Designing an antibody Fv against FlgN

The target is the flagellar protein FlgN from Chlamydiia. Its site is a largely helical surface with a loop near the C-terminus.

Target sequence: MDTAVGVLEKMEGILDELVKNAEGLKDISLEGFSEPAISPLQQKQELLVQQLKGLEAAFEGSEKEGQEPELAKISDRISRKLRYFQHLNAVFIENITEGNTLENIWNNTTGLDEILSRPKIDKEK

Starting design: VH: QVQLVQSGAEVKKPGASVKVSCKASGYTFTNYYLNWMRQAPGQGLEWMGWINPKSGKTTYADKFQGRVTFTLDTSISTAYMELSRLRSDDTAVYYCARDIKGLPVGAMDKWGQGTLVTVSS VL: DVVMTQSPLSLPVTLGQPASISCRSSQSDLFRRIFSNFHWYLQKPGQSPQLLIYLDVFRAWGVPDRFSGSGSGTDFTLKISRVEAEDVGVYYCMQSNRNSGTFGQGTKLEIK

Structure prediction before any mutation:
Amino acid sequence: MDTAVGVLEKMEGILDELVKNAEGLKDISLEGFSEPAISPLQQKQELLVQQLKGLEAAFEGSEKEGQEPELAKISDRISRKLRYFQHLNAVFIENITEGNTLENIWNNTTGLDEILSRPKIDKEK
Amino acid sequence: QVQLVQSGAEVKKPGASVKVSCKASGYTFTNYYLNWMRQAPGQGLEWMGWINPKSGKTTYADKFQGRVTFTLDTSISTAYMELSRLRSDDTAVYYCARDIKGLPVGAMDKWGQGTLVTVSS
Amino acid sequence: DVVMTQSPLSLPVTLGQPASISCRSSQSDLFRRIFSNFHWYLQKPGQSPQLLIYLDVFRAWGVPDRFSGSGSGTDFTLKISRVEAEDVGVYYCMQSNRNSGTFGQGTKLEIK
Repeated sequence: MDTAVGVLEKMEGILDELVKNAEGLKDISLEGFSEPAISPLQQKQELLVQQLKGLEAAFEGSEKEGQEPELAKISDRISRKLRYFQHLNAVFIENITEGNTLENIWNNTTGLDEILSRPKIDKEK
Repeated sequence: QVQLVQSGAEVKKPGASVKVSCKASGYTFTNYYLNWMRQAPGQGLEWMGWINPKSGKTTYADKFQGRVTFTLDTSISTAYMELSRLRSDDTAVYYCARDIKGLPVGAMDKWGQGTLVTVSS
Repeated sequence: DVVMTQSPLSLPVTLGQPASISCRSSQSDLFRRIFSNFHWYLQKPGQSPQLLIYLDVFRAWGVPDRFSGSGSGTDFTLKISRVEAEDVGVYYCMQSNRNSGTFGQGTKLEIK
């Protein structure tokens, strides 16, 4: 069983890849729009988001006792990286012309929206 | 010249419903989530929920679940908020606001002018 | 439910002096705190609210660089390096995610 710090370290690693991928999308949008250049990065973003979704269950099952100072530090880093990723995503969207590319971007970020928006307990029926 | 223009003030009796409109111009309506907020006289802001204008998907704050409905007419770039079974403590200014492009993150960069709804017997 | 607690609720400031507004989230779930977003709004007298800072640190379009946001854990701060007359109004923090949003009570900034 992973520790809570270990799960958050895995999450931070995935976020580092998401940020790098989002920086790539932004750079491409500054050089002019190219769908063949963007499509692989959008696919990678979807995979990374699915990996983040899997870590929620791992965190719930992780050992948390005695880790509070380290959890606070890594949580702060993760939160800042998430906010930076969301900002990069907004800049990328602003850089491309409105129209046919926005639907694909919305679709590819929908999974992250579900993670960010989903209540921790969604089985209350 | 992005604008959100809301319908005019309304006076309602307890138990009635109200429907407030929010007409968008100067941008592509379906690319931005719309949020609804309210502000009781002399009080702070309260979030009521959002609607995705592309899909029609909605989320309502728990406090309003079962009493509020968000709808759209995309042919005229207009959103609607309907609040039913009104009580006197529903007296407030109601706002629509768009989120920043791409994600519903709660960063509302354009707001309507507000619609005063007064609920009194 | 999340409660956002602002301090102070009333903030008289001399023109040209700095101002600072604090906001604290009651969110206890670590996972939800990590994924929650924080924003700052200003409502000038007689106007609709306007976005100042989004995602904790990013200034909205047209917002002067004398406004800055920061935060860590559940504690968030808006700073104004030099208050000007046009800064008068009520400041709200907000915590949001896709399924929820909560504003603080507001901080009324006035020139003394």

Every structure and outcome here is a computed prediction, with no laboratory measurement behind it. Binder residues are marked VH or VL and numbered sequentially along each chain; unmarked residues are the target's.

Initially, CDR-L1 covers hydrophobic residues including Leu71 and Leu82, CDR-L2 meets Arg83 and His87, and CDR-H3 lies against Gln86 and Ala90. Each trial modifies the working design, the best so far, and only improvements carry forward.

1. Q: Is serine in place of VH Pro104, with proline in place of VH Val105, worth pursuing? A: Yes, predicted binding improves, and both are kept. In CDR-H3, VH Ser104 rests against Leu116 where proline met Asp113, while VH position 105 stays marginal. VL Asn37 gains a hydrogen bond to Gln86. Moving the rigid proline may help the loop settle.

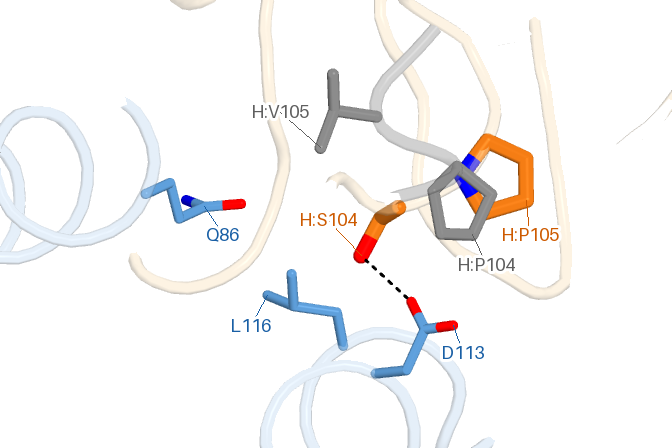
VH Ser104 and VH Pro105 (orange) replace the old side chains (gray), with target Gln86, Asp113 and Leu116 in blue. Here and below, any dashes link polar atoms that lie close in one sampled model; a bond that most other predictions lack is treated as absent in the text.

2. Q: Do asparagine in place of VH Ser104 and lysine in place of VL Phe35 make a tighter or looser binder? A: Far looser in the prediction, with no reliable placement. VL Phe35 sits among Met11, Leu82, Ile115 and Leu116, where burying a charge is probably costly, though either replacement could contribute.

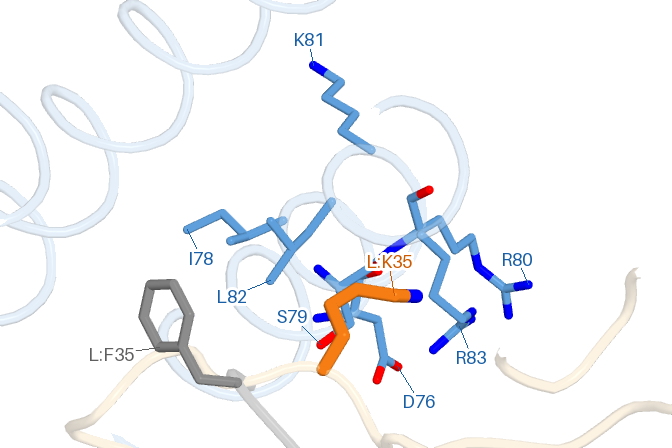
VL Lys35, overlaid on the working design's pose, with Ile78, Ser79 and Leu82.

3. Q: With leucine in place of VL Phe31 and serine in place of VL Asn97, does the binder attach better? A: No, modelled binding is about as before. Leucine keeps the ring's contacts with Met11, Glu56 and Phe59, suggesting aromaticity is dispensable here. VL position 97 loses only a glancing touch on Leu116.

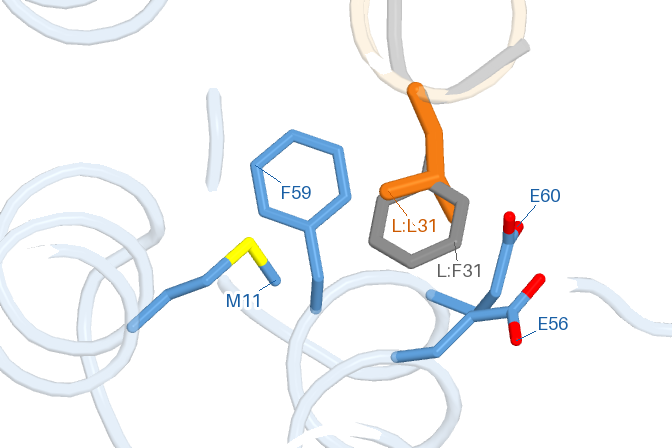
VL Leu31 with Met11, Glu56, Phe59 and Glu60.

4. Q: True or false: histidine in place of VH Tyr32 and threonine in place of VL Asn97 weaken binding. A: False; predicted binding is roughly equal. Both original residues merely graze the target. The pose shifts, adding hydrogen bonds but losing VL Asp56's packing against Arg83.

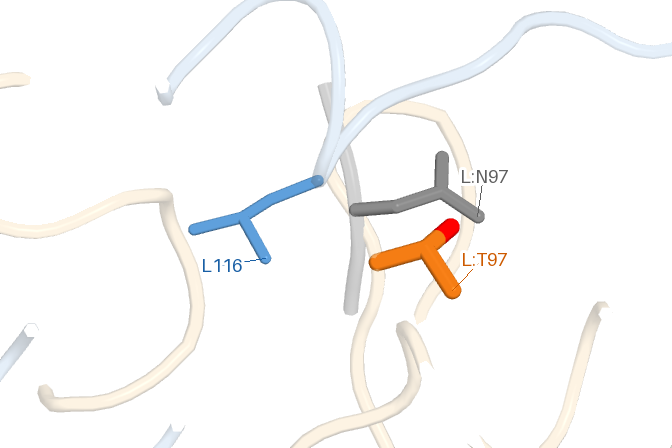
VL Thr97 with Leu116.

5. Q: Is proline in place of VH Leu103, with glycine in place of VL Phe58, worth pursuing? A: No, predicted binding is far worse, and no dependable pose emerges. The leucine covers Gln86 and Ala90, the phenylalanine Arg83 and His87. Both replacements probably remove packing from this helix and disturb their own loops.

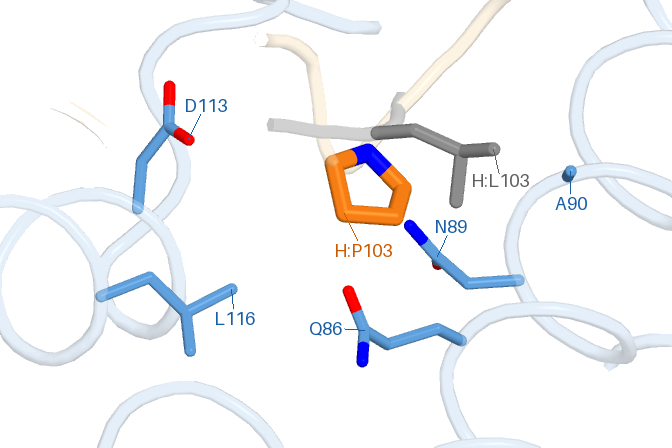
VH Pro103, overlaid on the working design's pose, with Gln86, Asn89 and Ala90.

6. Q: Is binding tighter or looser with tyrosine in place of VL Phe35 and aspartate in place of VL Leu55? A: Much looser, as computed, with the binder's position uncertain. Tyrosine brings a hydroxyl to a hydrophobic patch, while aspartate removes a nonpolar surface from Arg83, Gln86 and His87. Either could be responsible.

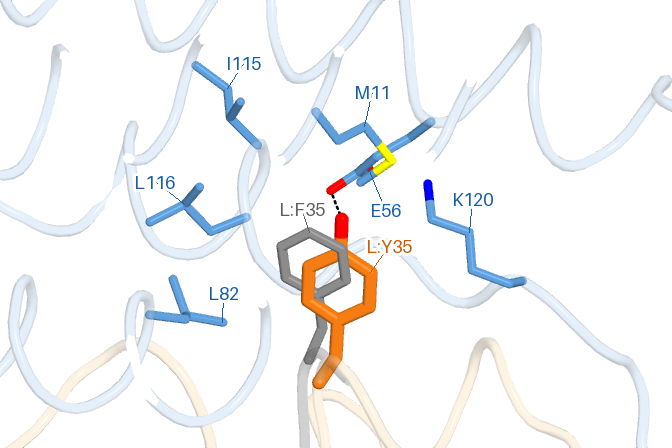
VL Tyr35 with Met11, Leu82, Ile115 and Leu116.

7. Q: Does attachment improve with histidine in place of VH Tyr32 and lysine in place of VL Arg32? A: No, it is predicted to stay similar. The arginine lies against Pro119; lysine only brushes Lys120, and histidine finds no stable partner. In the shifted pose, a salt bridge from VH Lys54 to Glu103 may offset packing lost by VL Phe35.

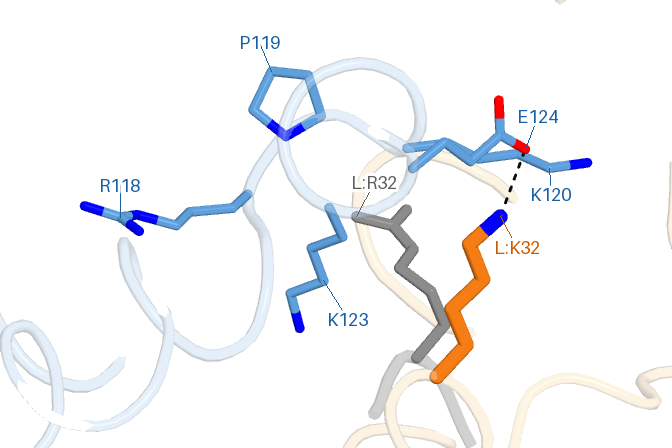
VL Lys32 with Arg118, Pro119 and Lys120.

8. Q: True or false: histidine in place of VH Asn31 and asparagine in place of VH Lys54 loosen binding. A: False; computed affinity is about level. VH position 31 skims the target either way, and VH position 54 trades packing on Asn107 for a faint touch on Trp106. Both seem peripheral.

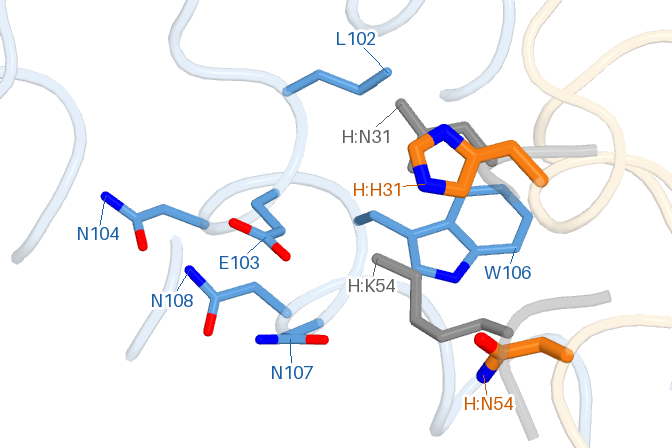
VH His31 and VH Asn54 with Leu102, Trp106 and Asn107.

9. Q: Is glutamate in place of VH Tyr32, with phenylalanine in place of VH Ile100, worth pursuing? A: No, predicted binding is worse. The ring presses on Ala90, which isoleucine hardly reaches, while glutamate makes no lasting contact. The pose shifts and gains contacts elsewhere, so the contacts do not explain the decline.

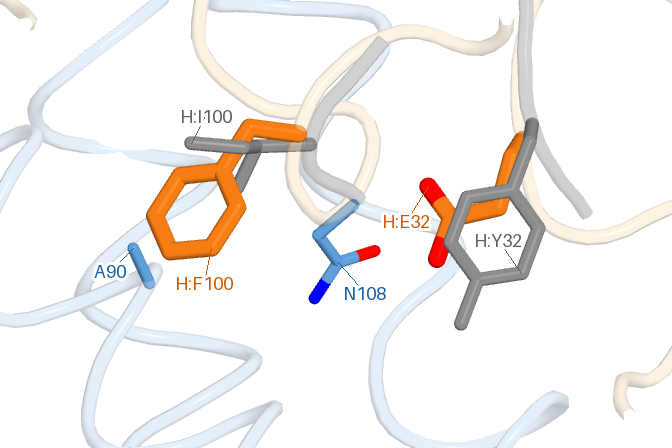
VH Phe100 and VH Glu32 with Ala90 and Asn108.

10. Q: Do phenylalanine in place of VH Leu103 and valine in place of VH Ser104 tighten or loosen binding? A: Neither; modelled affinity roughly matches the working design's. The neighbours exchange partners: phenylalanine takes Leu116, along with Leu112 and Asp113, while valine lightly meets Gln86 and Ala90. CDR-H3 apparently accommodates more than one arrangement.

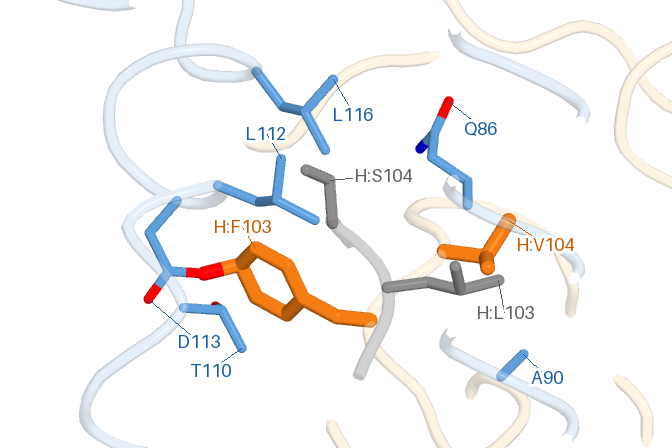
VH Phe103 and VH Val104 with Gln86, Ala90, Leu112 and Leu116.

11. Q: With valine in place of VH Lys101 and tyrosine in place of VL Phe31, does the binder attach better? A: No, it is predicted to attach less well, in a different pose. Valine meets Gln86 instead of Ile93. Tyrosine keeps Phe59 but leaves Met11 and Glu56 for Lys64 and Leu71. Valine's shorter reach or tyrosine's hydroxyl may drive the rearrangement.

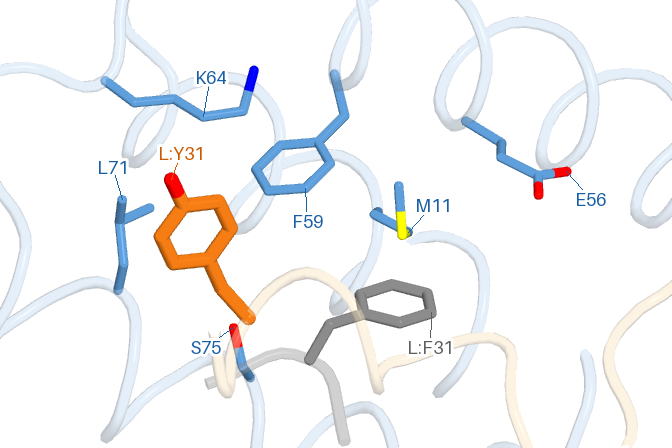
VL Tyr31 with Met11, Phe59, Lys64 and Leu71.

12. Q: True or false: glutamate in place of VL Tyr54 and asparagine in place of VL Leu55 weaken binding. A: True, as modelled. Glutamate preserves the framework tyrosine's hydrogen bond to His87, but asparagine retains only Arg83 of leucine's partners. The pose shifts, and VL Asp56 loses its salt bridge to Arg83. Reduced nonpolar cover is a plausible cause.

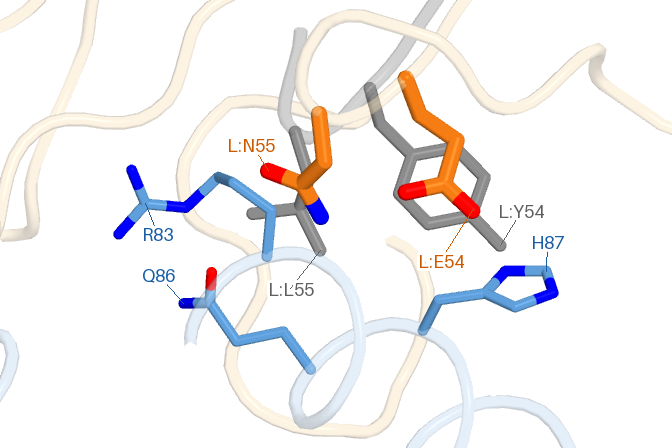
VL Glu54 and VL Asn55 with Arg83, Gln86 and His87.

13. Q: Is isoleucine in place of VH Leu103, with glutamate in place of VL Asn99, worth pursuing? A: Yes, predicted binding is better, and both carry forward. Isoleucine holds Gln86 but leaves Ala90. In CDR-L3, asparagine grazes Ser117 and Arg118, whereas glutamate rests against Lys120, perhaps helped by opposite charges. The shifted pose adds hydrogen bonds from the CDR-L1 backbone to Ser79 and Arg83, while giving up Met11.

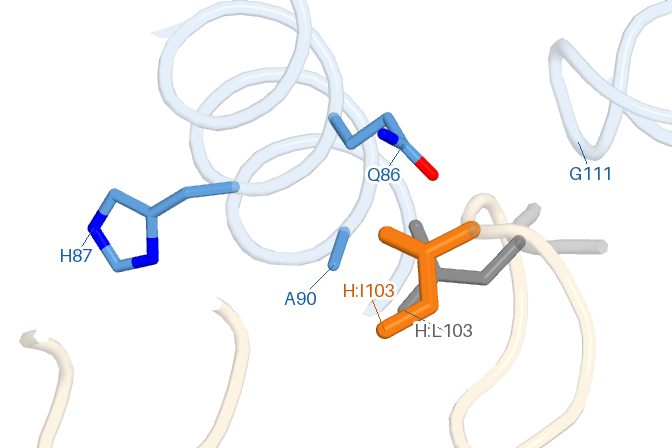
VH Ile103 with Gln86, His87 and Ala90.

14. Q: Is binding tighter or looser with threonine in place of VH Asn52 and phenylalanine in place of VL Asn37? A: Neither; expected affinity is similar. The asparagines' hydrogen bonds, to Glu114 and Gln86 respectively, disappear. The ring's new packing against Leu82, Arg83 and Gln86 may compensate.

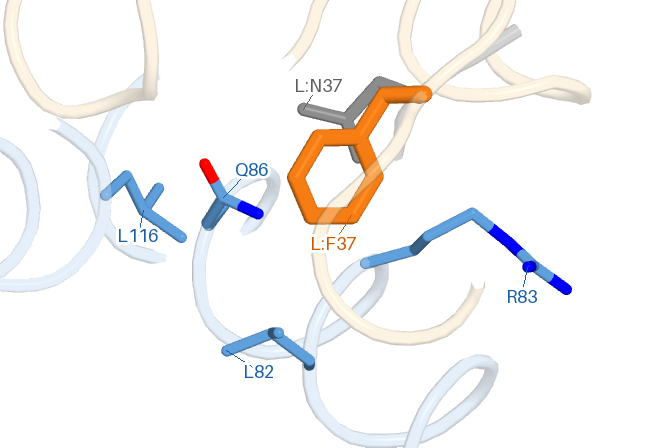
VL Phe37 with Leu82, Arg83 and Gln86.

15. Q: Does attachment improve with isoleucine in place of VL Leu30, leucine in place of VL Phe31 and alanine in place of VL Ser36? A: Yes, it is predicted to, and all three are kept. Isoleucine holds Leu71 and exchanges Ser75 for Phe59; leucine adds Glu60 to Glu56 and Phe59. VL position 36 loses its backbone hydrogen bond to Arg83, but VL Arg33 gains a salt bridge to Asp76. CDR-L1 seems to fit better overall, though no single replacement can be credited.

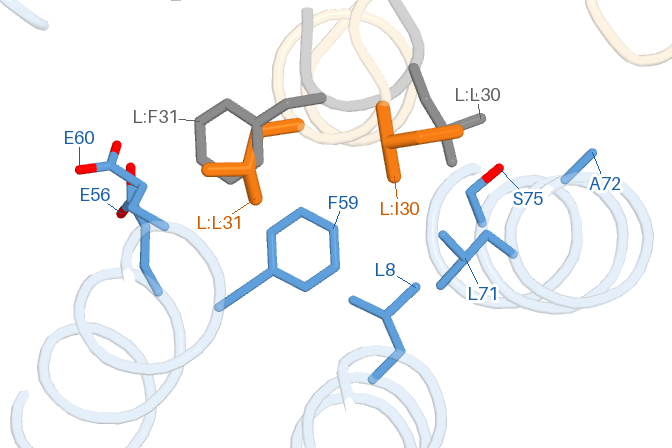
VL Ile30 and VL Leu31 with Glu56, Phe59, Glu60 and Leu71.

16. Q: True or false: phenylalanine in place of VH Ser104 and asparagine in place of VL Glu99 weaken binding. A: True; predicted binding is far weaker. Serine's hydrogen bonds, from its backbone to Gln86 and from its side chain to Leu116's backbone, give way to a ring against Asp113. Asparagine bonds to Ser117's backbone, but the pose shifts and the Asp76 salt bridge breaks. Earlier working designs tolerate VL Asn99, so the bulky ring is the likelier cause.

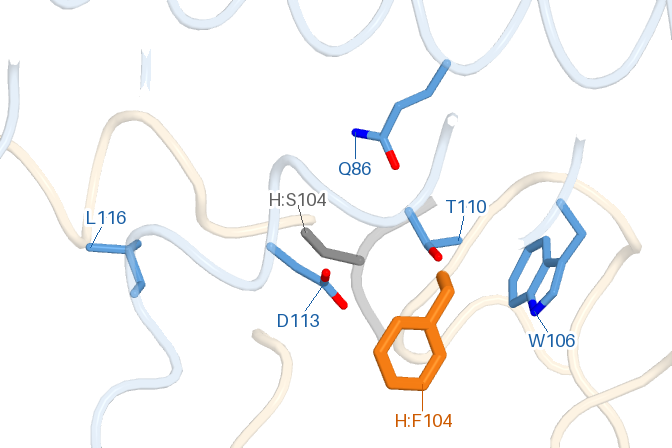
VH Phe104 with Gln86, Asp113 and Leu116.

The best design combines trials 1, 13 and 15 and is predicted to bind far better than the start, with a confidently modelled interface.

Final design: VH: QVQLVQSGAEVKKPGASVKVSCKASGYTFTNYYLNWMRQAPGQGLEWMGWINPKSGKTTYADKFQGRVTFTLDTSISTAYMELSRLRSDDTAVYYCARDIKGISPGAMDKWGQGTLVTVSS VL: DVVMTQSPLSLPVTLGQPASISCRSSQSDILRRIFANFHWYLQKPGQSPQLLIYLDVFRAWGVPDRFSGSGSGTDFTLKISRVEAEDVGVYYCMQSNRESGTFGQGTKLEIK

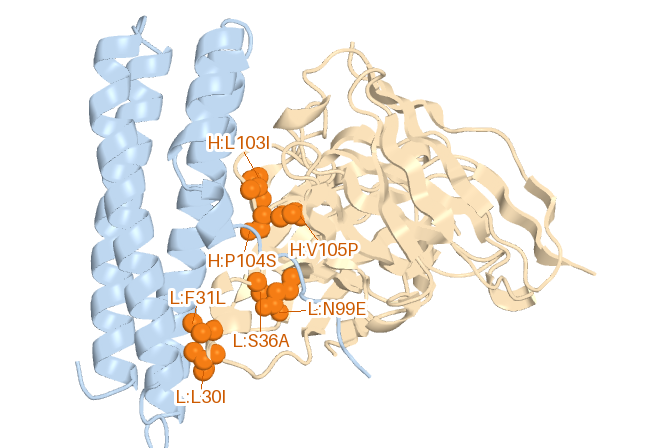
The final complex, with the target pale blue, the binder pale orange and side chains changed from the start as orange spheres.

What does FlgN want from a binder? The predictions favor a hydrophobic CDR-L1: VL Ile30 and VL Leu31 around Phe59, VL Ile34 on Ile78 and VL Phe35 on Leu82. Along the helix from Arg83 to Ala90, they favor nonpolar packing from VL Leu55, VL Phe58 and VH Ile103, with the small, hydrogen-bonding VH Ser104 linking Gln86 and Leu116. Salt bridges from VL Arg33 to Asp76, VL Asp56 to Arg83 and VL Arg98 to Glu56 complement this packing.

The predictions caution against added polarity at VL positions 35 and 55, glycine at VL 58, proline at VH 103 and a large ring at VH 104. Each warning comes from paired replacements, so the blame on any one position remains an inference.